Side-chain changes in a nanobody against Enhancer of rudimentary homolog

The target is Enhancer of rudimentary homolog: MSHTILLVQPTKRPEGRTYADYESVNECMEGVCKMYEEHLKRMNTNSPSITYDISQLFDFIDDLADLSCLVYRADTQTYQPYNKDWIKEKIYVLLRRQAQQAGK

The binder is a nanobody (VHH) that starts from this sequence: QVQLQESGGGLVQAGGSLRLSCAASGFTVSSLTMGWYRQAPGKEREFVAWIGIDGSTSYADSVKGRFTISRDNAKNTVYLQMNSLKPEDTAVYYCARKEYRMLLVEIYWGQGTQVTVSS

Here is the predicted structure of the unmutated complex.
């Protein structure tokens, strides 16, 4: 398990920058998905459900001015930075694994 | 027809406990991720907890250590045990299901149950 810090800049305006921390990479990737899900909920406030595919999530990520994470490395006691492409890859793995667990 | 029926809400004093129930019909709660969201007055609906197919759990930081999600597969029911309640926990609590199908995700919410925490 690796403490992971997510760094988010939604637009080019630097005052919108925020961060969140997680106990693992997987929790961080779930956090990115939750961020998009919250976005969809705001767009569809009266609907009993939301639905999205991974391409919609990746488009949302691409539209963020910046998205990166810092993953703690116990062997060096430092945080390793990772970019949007790495985050997308980890989200793909996460979502595939969740679908496989559902027998889909 | 998919249905989620929340119950167990009510008025409770700060420091108290409540257990919410979500009875599901039209699907099996163990076949997908189940969870809880909440919405306080004037605020956006926010994530509270998930329980995955494998039984793994995830919680919002604001409730970690105080709230516990669980399920009873025989009753097709999901629970949220809420301990050490604070006035900031006052909200409508929504049961939710989250389905992963290939590269597609769907979240569906119930009608909600009111929880009011008085000081």
């Amino acid at each position: 398990m690796s403490h992971t810090i997510l760094l988010v800049q939604p637009t080019k305006r630097p005052e919108g920058r925020t961060y969140a921390d997680y106990e693992s990479v997987n929790e961080c990737m779930e956090g990115v998905c939750k961020m998009y899900e919250e976005h969809l909920k705001r767009m569809n406030t009266n609907s009993p459900s939301i639905t999205y595919d991974i391409s919609q999530l990746f488009d949302f990520i691409d539209d963020l001015a910046d998205l990166s994470c810092l993953v703690y490395r116990a062997d060096t006691q430092t945080y390793q930075p990772y970019n949007k492409d790495w985050i997308k890859e980890k989200i793909y793995v996460l979502l595939r694994r969740q679908a496989q667990q559902a027998g889909k | 027809q998919v249905q989620l029926q929340e119950s167990g809400g009510g008025l409770v004093q700060a420091g108290g406990s409540l257990r919410l129930s979500c009875a599901a019909s039209g699907f099996t709660v163990s076949s997908l991720t189940m969870g809880w969201y909440r919405q306080a007055p004037g605020k956006e609906r926010e994530f509270v907890a998930w329980i995955g197919i494998d039984g793994s759990t995830s919680y919002a930081d604001s409730v970690k250590g105080r709230f516990t999600i669980s399920r009873d597969n025989a009753k097709n029911t999901v629970y949220l045990q809420m301990n050490s309640l604070k006035p900031e926990d006052t909200a409508v609590y929504y049961c939710a299901r989250k389905e992963y199908r290939m590269l597609l995700v769907e979240i569906y919410w119930g009608q909600g149950t009111q929880v009011t925490v008085s000081s």

The site combines a target strand, S49 to D53, with the helices around it. The binder's CDR3 loop runs alongside that strand: binder L103, V105, I107 and the framework residue W109 form backbone hydrogen bonds with target I54, Y52, I50 and P48, respectively. Other framework residues meet target K34, K41 and R42, while CDR2 and CDR3 reach the helix running from target Y92 to A102. Residues are numbered sequentially along each chain, not by an antibody scheme.

All structures and binding effects described here are predicted by computation, not measured in a laboratory. Each mutant is made from the best design so far and compared with it.

The first mutant carries Y100F in CDR3, where the tyrosine rests against target L95, Q98 and A99. The modelled interaction gets weaker. The mutant cannot be placed reliably on the target, so its contacts are unknown. Phenylalanine lacks only the hydroxyl, which suggests that a polar group on the ring matters here.

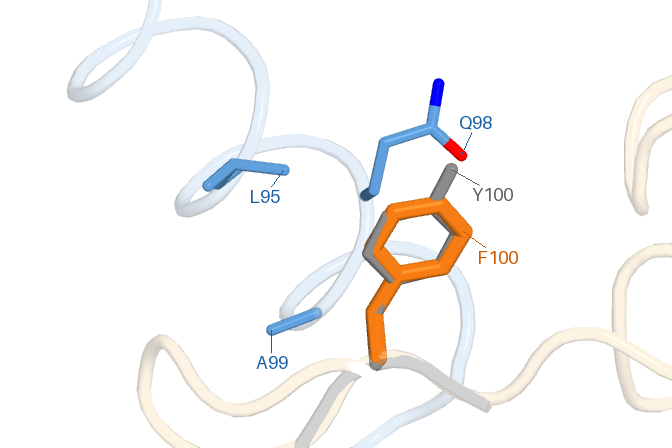
Y100F is shown with target L95, Q98 and A99, with the old side chain in gray, the new one in orange and target residues in blue. Throughout, dashed lines are the polar contacts of just the one model drawn; the text goes by what most predictions agree on, which may be fewer bonds.

In CDR2, S58D puts a negative charge on a serine that has no consistent contact with the target. This change is predicted to be harmful, and no dependable binding arrangement emerges. Repulsion from nearby target E30 is one possibility, although there are no contacts to confirm it.

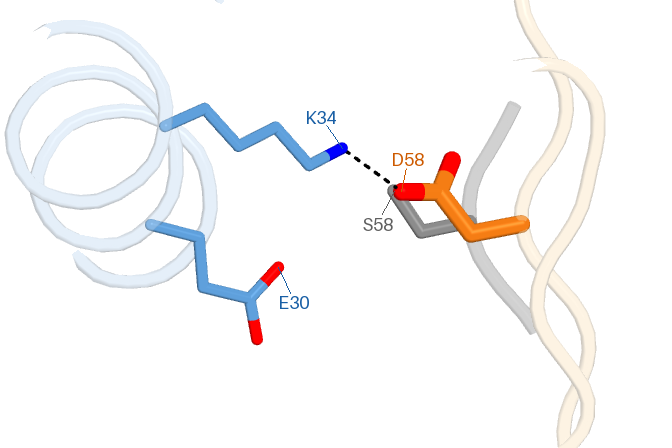
S58D is shown near target E30 and K34.

S58M replaces the same serine with a long, uncharged side chain. The modelled interaction stays about the same, and the serine is kept. Methionine grazes target Y22, E27, E30 and K34, so there seems to be room for it, but such light contact apparently adds little.

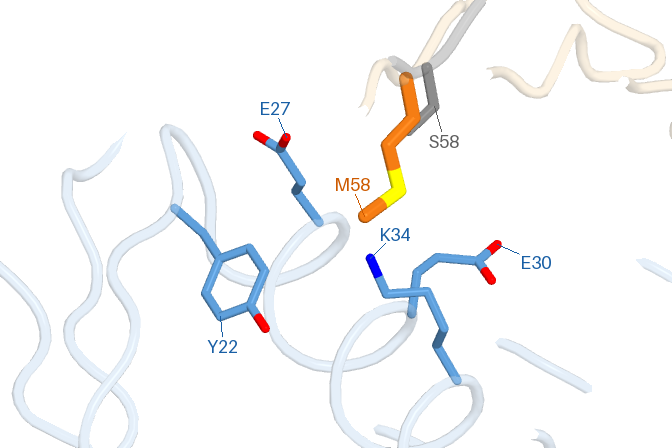
S58M appears with target Y22, E27, E30 and K34.

E99D shortens an acidic CDR3 side chain that just reaches K104, the target's terminal residue. The result is a weaker modelled interaction, with no trustworthy placement of the binder. Since the charge is unchanged, the cause may be aspartate's shorter reach or its different influence on the shape of the loop.

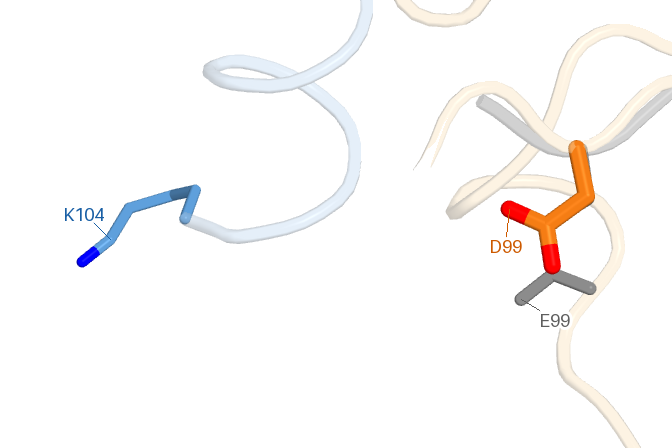
E99D is drawn beside target K104.

V105N alters the stretch of CDR3 that pairs with the target strand. The valine hydrogen-bonds through its backbone to target Y52 and nestles against Y52 and L95. The modelled interaction weakens, and the mutant's position on the target is uncertain. Asparagine is polar and less inclined than valine to form a strand, so it probably suits neither the greasy surroundings nor the backbone pairing.

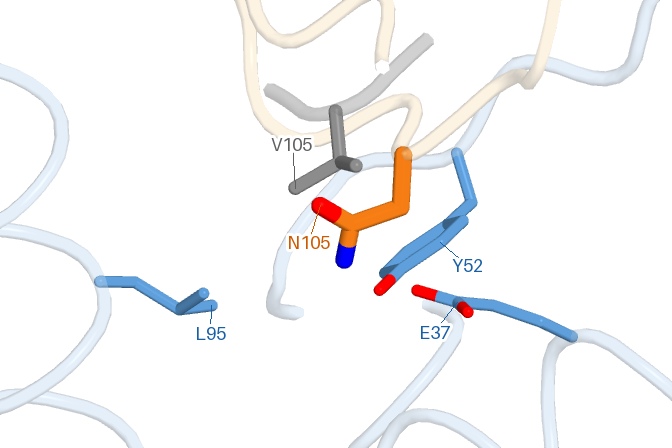
V105N is overlaid on the earlier design's pose, with target E37, Y52 and L95.

Next door, L104Y swaps a leucine that brushes target Y52 and D53 for a larger aromatic residue. The swap is predicted to be harmful. No reliable complex is available to explain why, though the ring may be too bulky to lie beside the target strand.

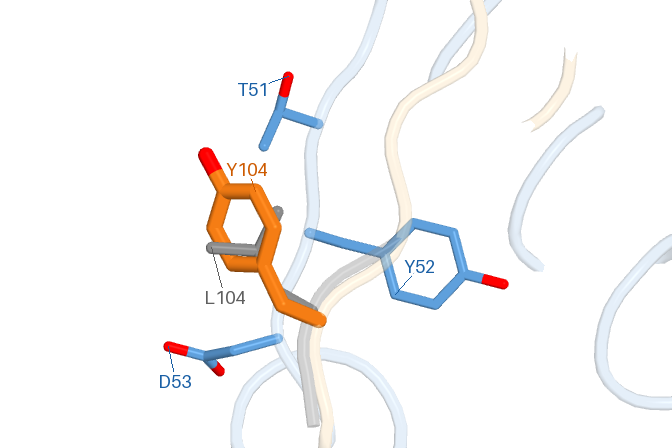
L104Y is shown alongside target T51, Y52 and D53.

Y100H returns to the binder tyrosine lying on target L95, Q98 and A99, this time with a smaller, polar ring. The change is predicted to be harmless but brings no advantage, so it is not carried forward. Histidine keeps contact with target Q98 and A99, gives up L95 and adds a hydrogen bond to Q98. Meanwhile, binder L103 picks up contact with target L95 and R96. The gains and the loss plausibly cancel.

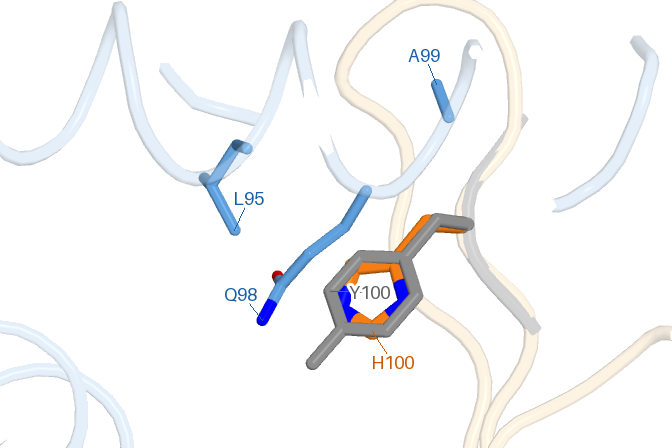
Y100H is pictured with target L95, Q98 and A99.

M102G removes the side chain of a CDR3 methionine that only skims target L95, A99 and K104. The modelled interaction gets much stronger, and this mutant becomes the best design so far. Glycine itself makes only faint contact with target L95 and A99, but its binder neighbor L103 now leans on target R96. That contact also appeared with Y100H, without a net gain, so it may not be the whole explanation. Glycine can adopt backbone angles that other residues find costly, and it may let the loop settle better while shedding a side chain that contributed little.

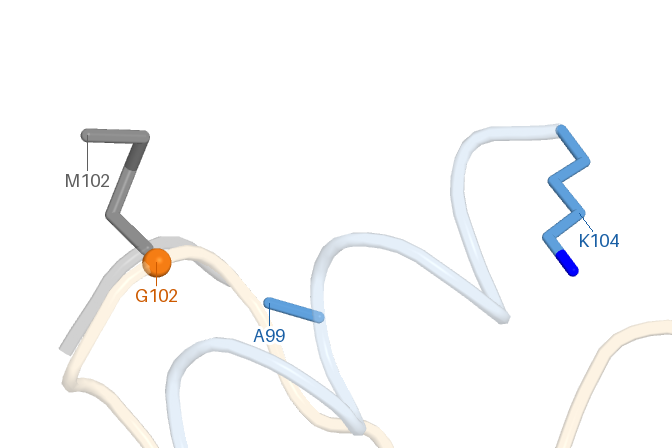
M102G is shown with target A99 and K104.

With G102 now in the binder, Y100K exchanges the ring against target L95, Q98 and A99 for a flexible, positively charged chain. This is predicted to be very harmful, and the mutant finds no well-defined position. Lysine probably cannot replace the ring's flat packing surface, and its charge may be unwelcome in a region that includes target R96 and K104.

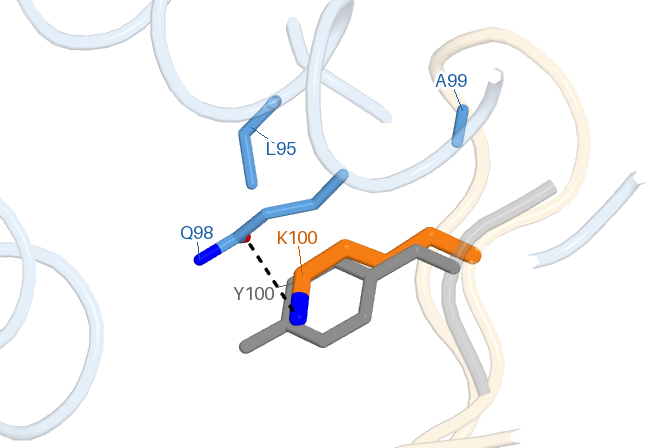
Y100K appears next to target L95, Q98 and A99.

Y100F is then tried in the G102 background, where the tyrosine still touches target L95, Q98 and A99. Once again the modelled interaction gets weaker. Phenylalanine touches the same residues, so the contacts alone do not explain the loss. Taken together, the mutants at this position suggest a preference for a ring with a polar group, which tyrosine and histidine both provide.

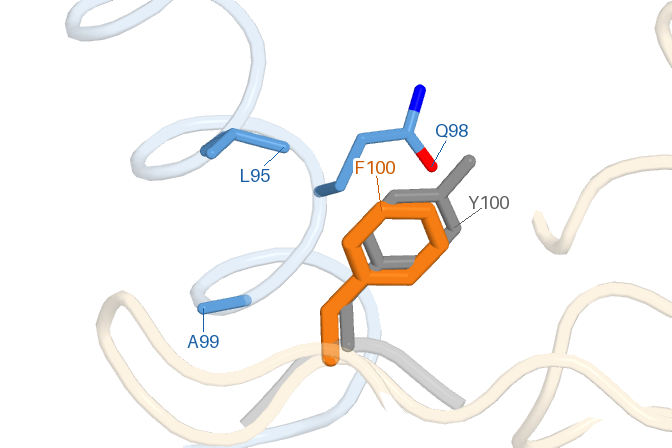
Y100F is drawn with target L95, Q98 and A99.

V105I adds a single carbon to the binder valine that pairs with target Y52 and sits against Y52 and L95. The modelled interaction becomes much weaker. Isoleucine retains the backbone hydrogen bond and the same packing partners, so no missing contact accounts for this. A likely reading is that the space fits valine closely and extra bulk strains it. A chemically conservative change can still be costly in a tight spot.

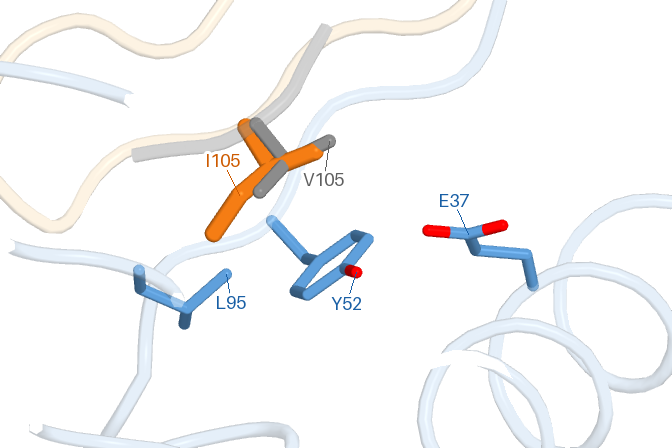
V105I is shown among target E37, Y52 and L95.

Further along CDR3, I107Y replaces an isoleucine that lies against target E37 and I50 and shares a backbone hydrogen bond with I50. The prediction is that this is strongly harmful. No convincing bound structure results, perhaps because a long, rigid ring cannot fit between the target's helix and strand as isoleucine does.

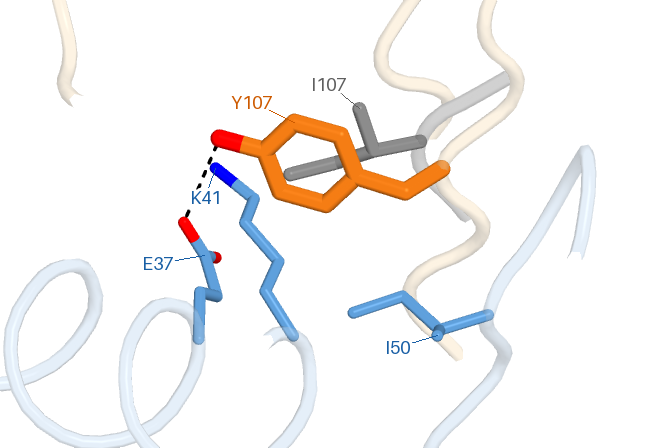
I107Y is pictured with target E37, K41 and I50.

I53Y changes the CDR2 isoleucine that contacts target Q101 and A102 near the end of their helix. Here the modelled interaction gets weaker. Tyrosine still meets target Q101 but loses A102, which suggests that a compact aliphatic side chain fits against the small alanine better than a ring does.

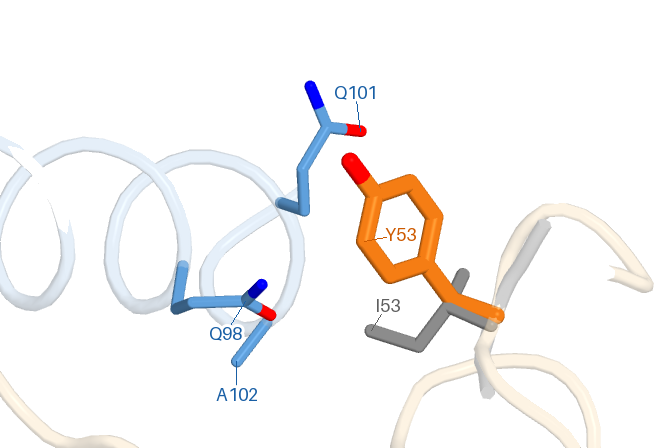
I53Y is shown beside target Q98, Q101 and A102.

I107Q puts a polar, unbranched side chain in place of the binder isoleucine on target E37 and I50. A much weaker modelled interaction follows. The backbone hydrogen bond to target I50 survives, but the packing at this position disappears, and binder R45 no longer rests on target K41. New contacts from binder L104 and E106 to target T51 do not compensate. Together with I107Y, this implies that the position needs a hydrophobic side chain of moderate size as well as backbone pairing.

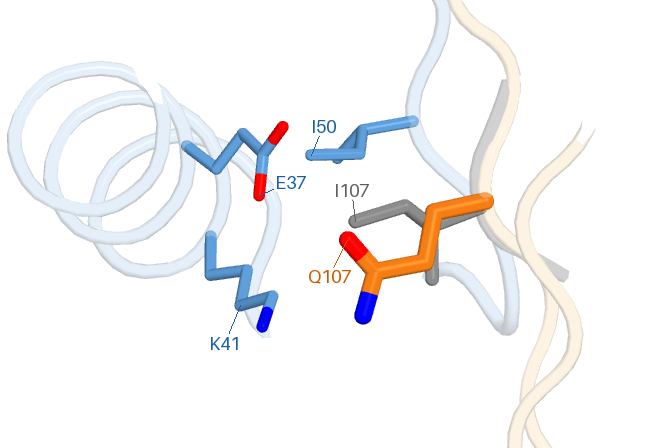
I107Q appears with target E37, K41 and I50.

L103E introduces an acid where the CDR3 leucine touches target I54, Y92 and R96 and hydrogen-bonds to the I54 backbone. The change is predicted to be highly harmful. Glutamate keeps the backbone bond and the contact with target I54, but loses Y92 and R96 and forms no salt bridge with the arginine. This patch seems to reward nonpolar surface, even with a positive charge nearby.

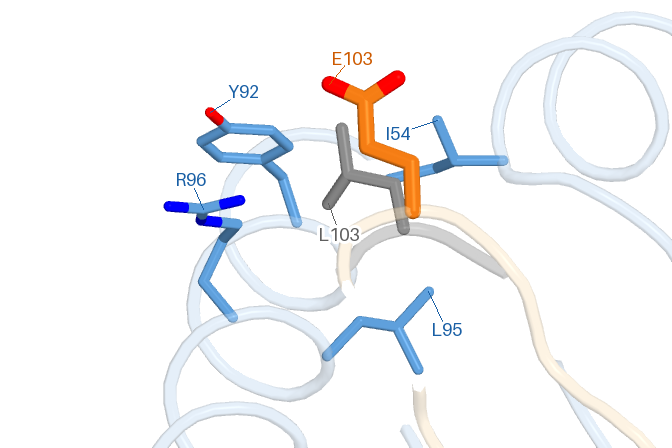
L103E is drawn with target I54, Y92, L95 and R96.

K98Y replaces the CDR3 lysine that forms a salt bridge with target E37. The modelled interaction gets far weaker, and the binder's placement becomes unreliable. Tyrosine cannot supply the positive charge, so losing the ion pair is a likely cause, possibly compounded by the bulk of the ring.

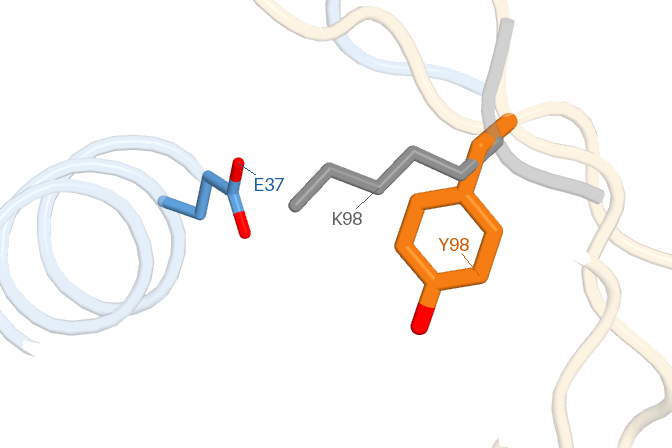
K98Y is overlaid on the earlier design's pose, with target E37.

L104T gives the binder a smaller, beta-branched residue in place of a leucine that, in the best design so far, rests on target D53. This is predicted to be helpful, and it is carried forward with M102G. Threonine makes only light contact with target T51, Y52 and D53. Elsewhere, binder E99 gains a salt bridge with target K104, and binder R101 comes against that lysine despite their like charges, while binder R45 loses its packing on target K41. Threonine favors extended strands, so it may steady the paired stretch of CDR3. The earlier loss with tyrosine is consistent with a preference for a small residue here.

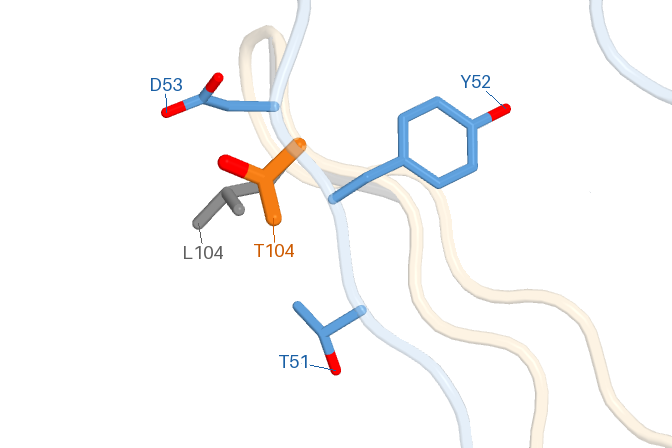
L104T is shown alongside target T51, Y52 and D53.

In CDR1, L32Y changes a leucine that makes no lasting contact with the target. The modelled interaction gets stronger, making this mutant the best design so far. The tyrosine forms a hydrogen bond to target K104, and binder R45 regains its contact with target K41. Greater length and a polar tip probably let tyrosine reach a partner that leucine cannot use.

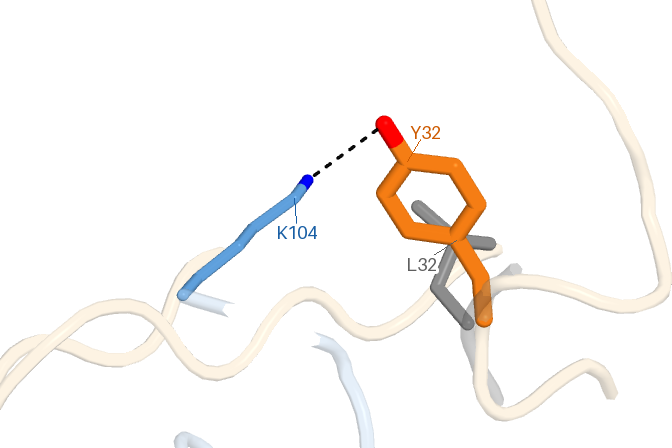
L32Y is pictured near target K104.

E106R reverses the charge of a CDR3 glutamate that lightly touches target S49, I50 and T51. The reversal is predicted to be harmful, and the glutamate stays. Arginine grazes the same residues, but target K104 loses both its hydrogen bond with binder Y32 and a backbone hydrogen bond it had with binder G102. The effect may therefore be indirect, through a shift in the loop or a more positive binder surface facing the target lysine.

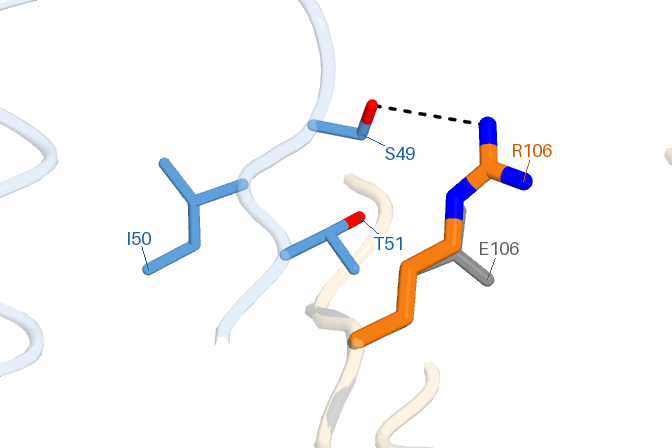
E106R is shown with target S49, I50 and T51.

The best design overall combines M102G, L104T and L32Y. Its interface is predicted with confidence, and its modelled interaction is much stronger than that of the starting design.

Its sequence is: QVQLQESGGGLVQAGGSLRLSCAASGFTVSSYTMGWYRQAPGKEREFVAWIGIDGSTSYADSVKGRFTISRDNAKNTVYLQMNSLKPEDTAVYYCARKEYRGLTVEIYWGQGTQVTVSS

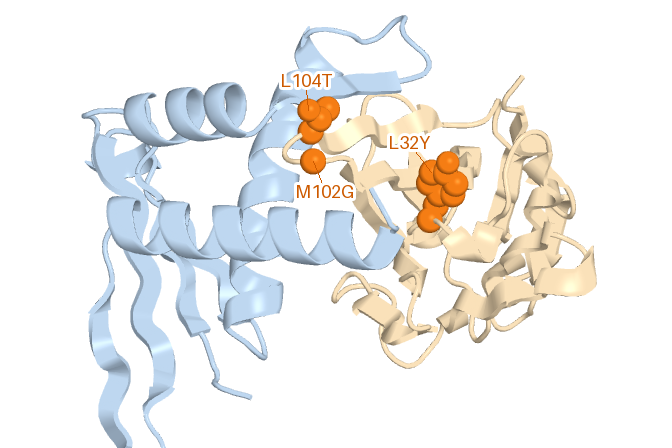
The whole final complex is shown with the target in pale blue, the binder in pale orange and the changes L32Y, M102G and L104T as orange spheres.

Against this target, the predictions favor a binder whose CDR3 pairs backbone to backbone with the stretch from target P48 to I54 and supports that pairing with closely fitted hydrophobic side chains. In the binder, that means leucine at 103 against target I54, Y92 and R96, valine at 105 against target Y52 and L95, and isoleucine at 107 against target E37 and I50. They also favor binder K98 opposite target E37, a polar ring such as tyrosine or histidine at binder position 100, and the compact binder I53 against target Q101 and A102. Binder E44, R45, F47, Y108 and W109 complete the interface, though no mutant tests their preferences.

Around that core, the predictions favor glycine at binder position 102 and threonine at 104, probably for the shape they allow the loop, and binder Y32 and E99 as polar partners for target K104. The changes expected to cost the most are extra bulk at binder positions 105 or 107, a polar or charged replacement at 103 or 107, tyrosine at 98 and lysine at 100. The predictions also advise against the binder changes I53Y, S58D, E99D, Y100F, L104Y, V105N and E106R.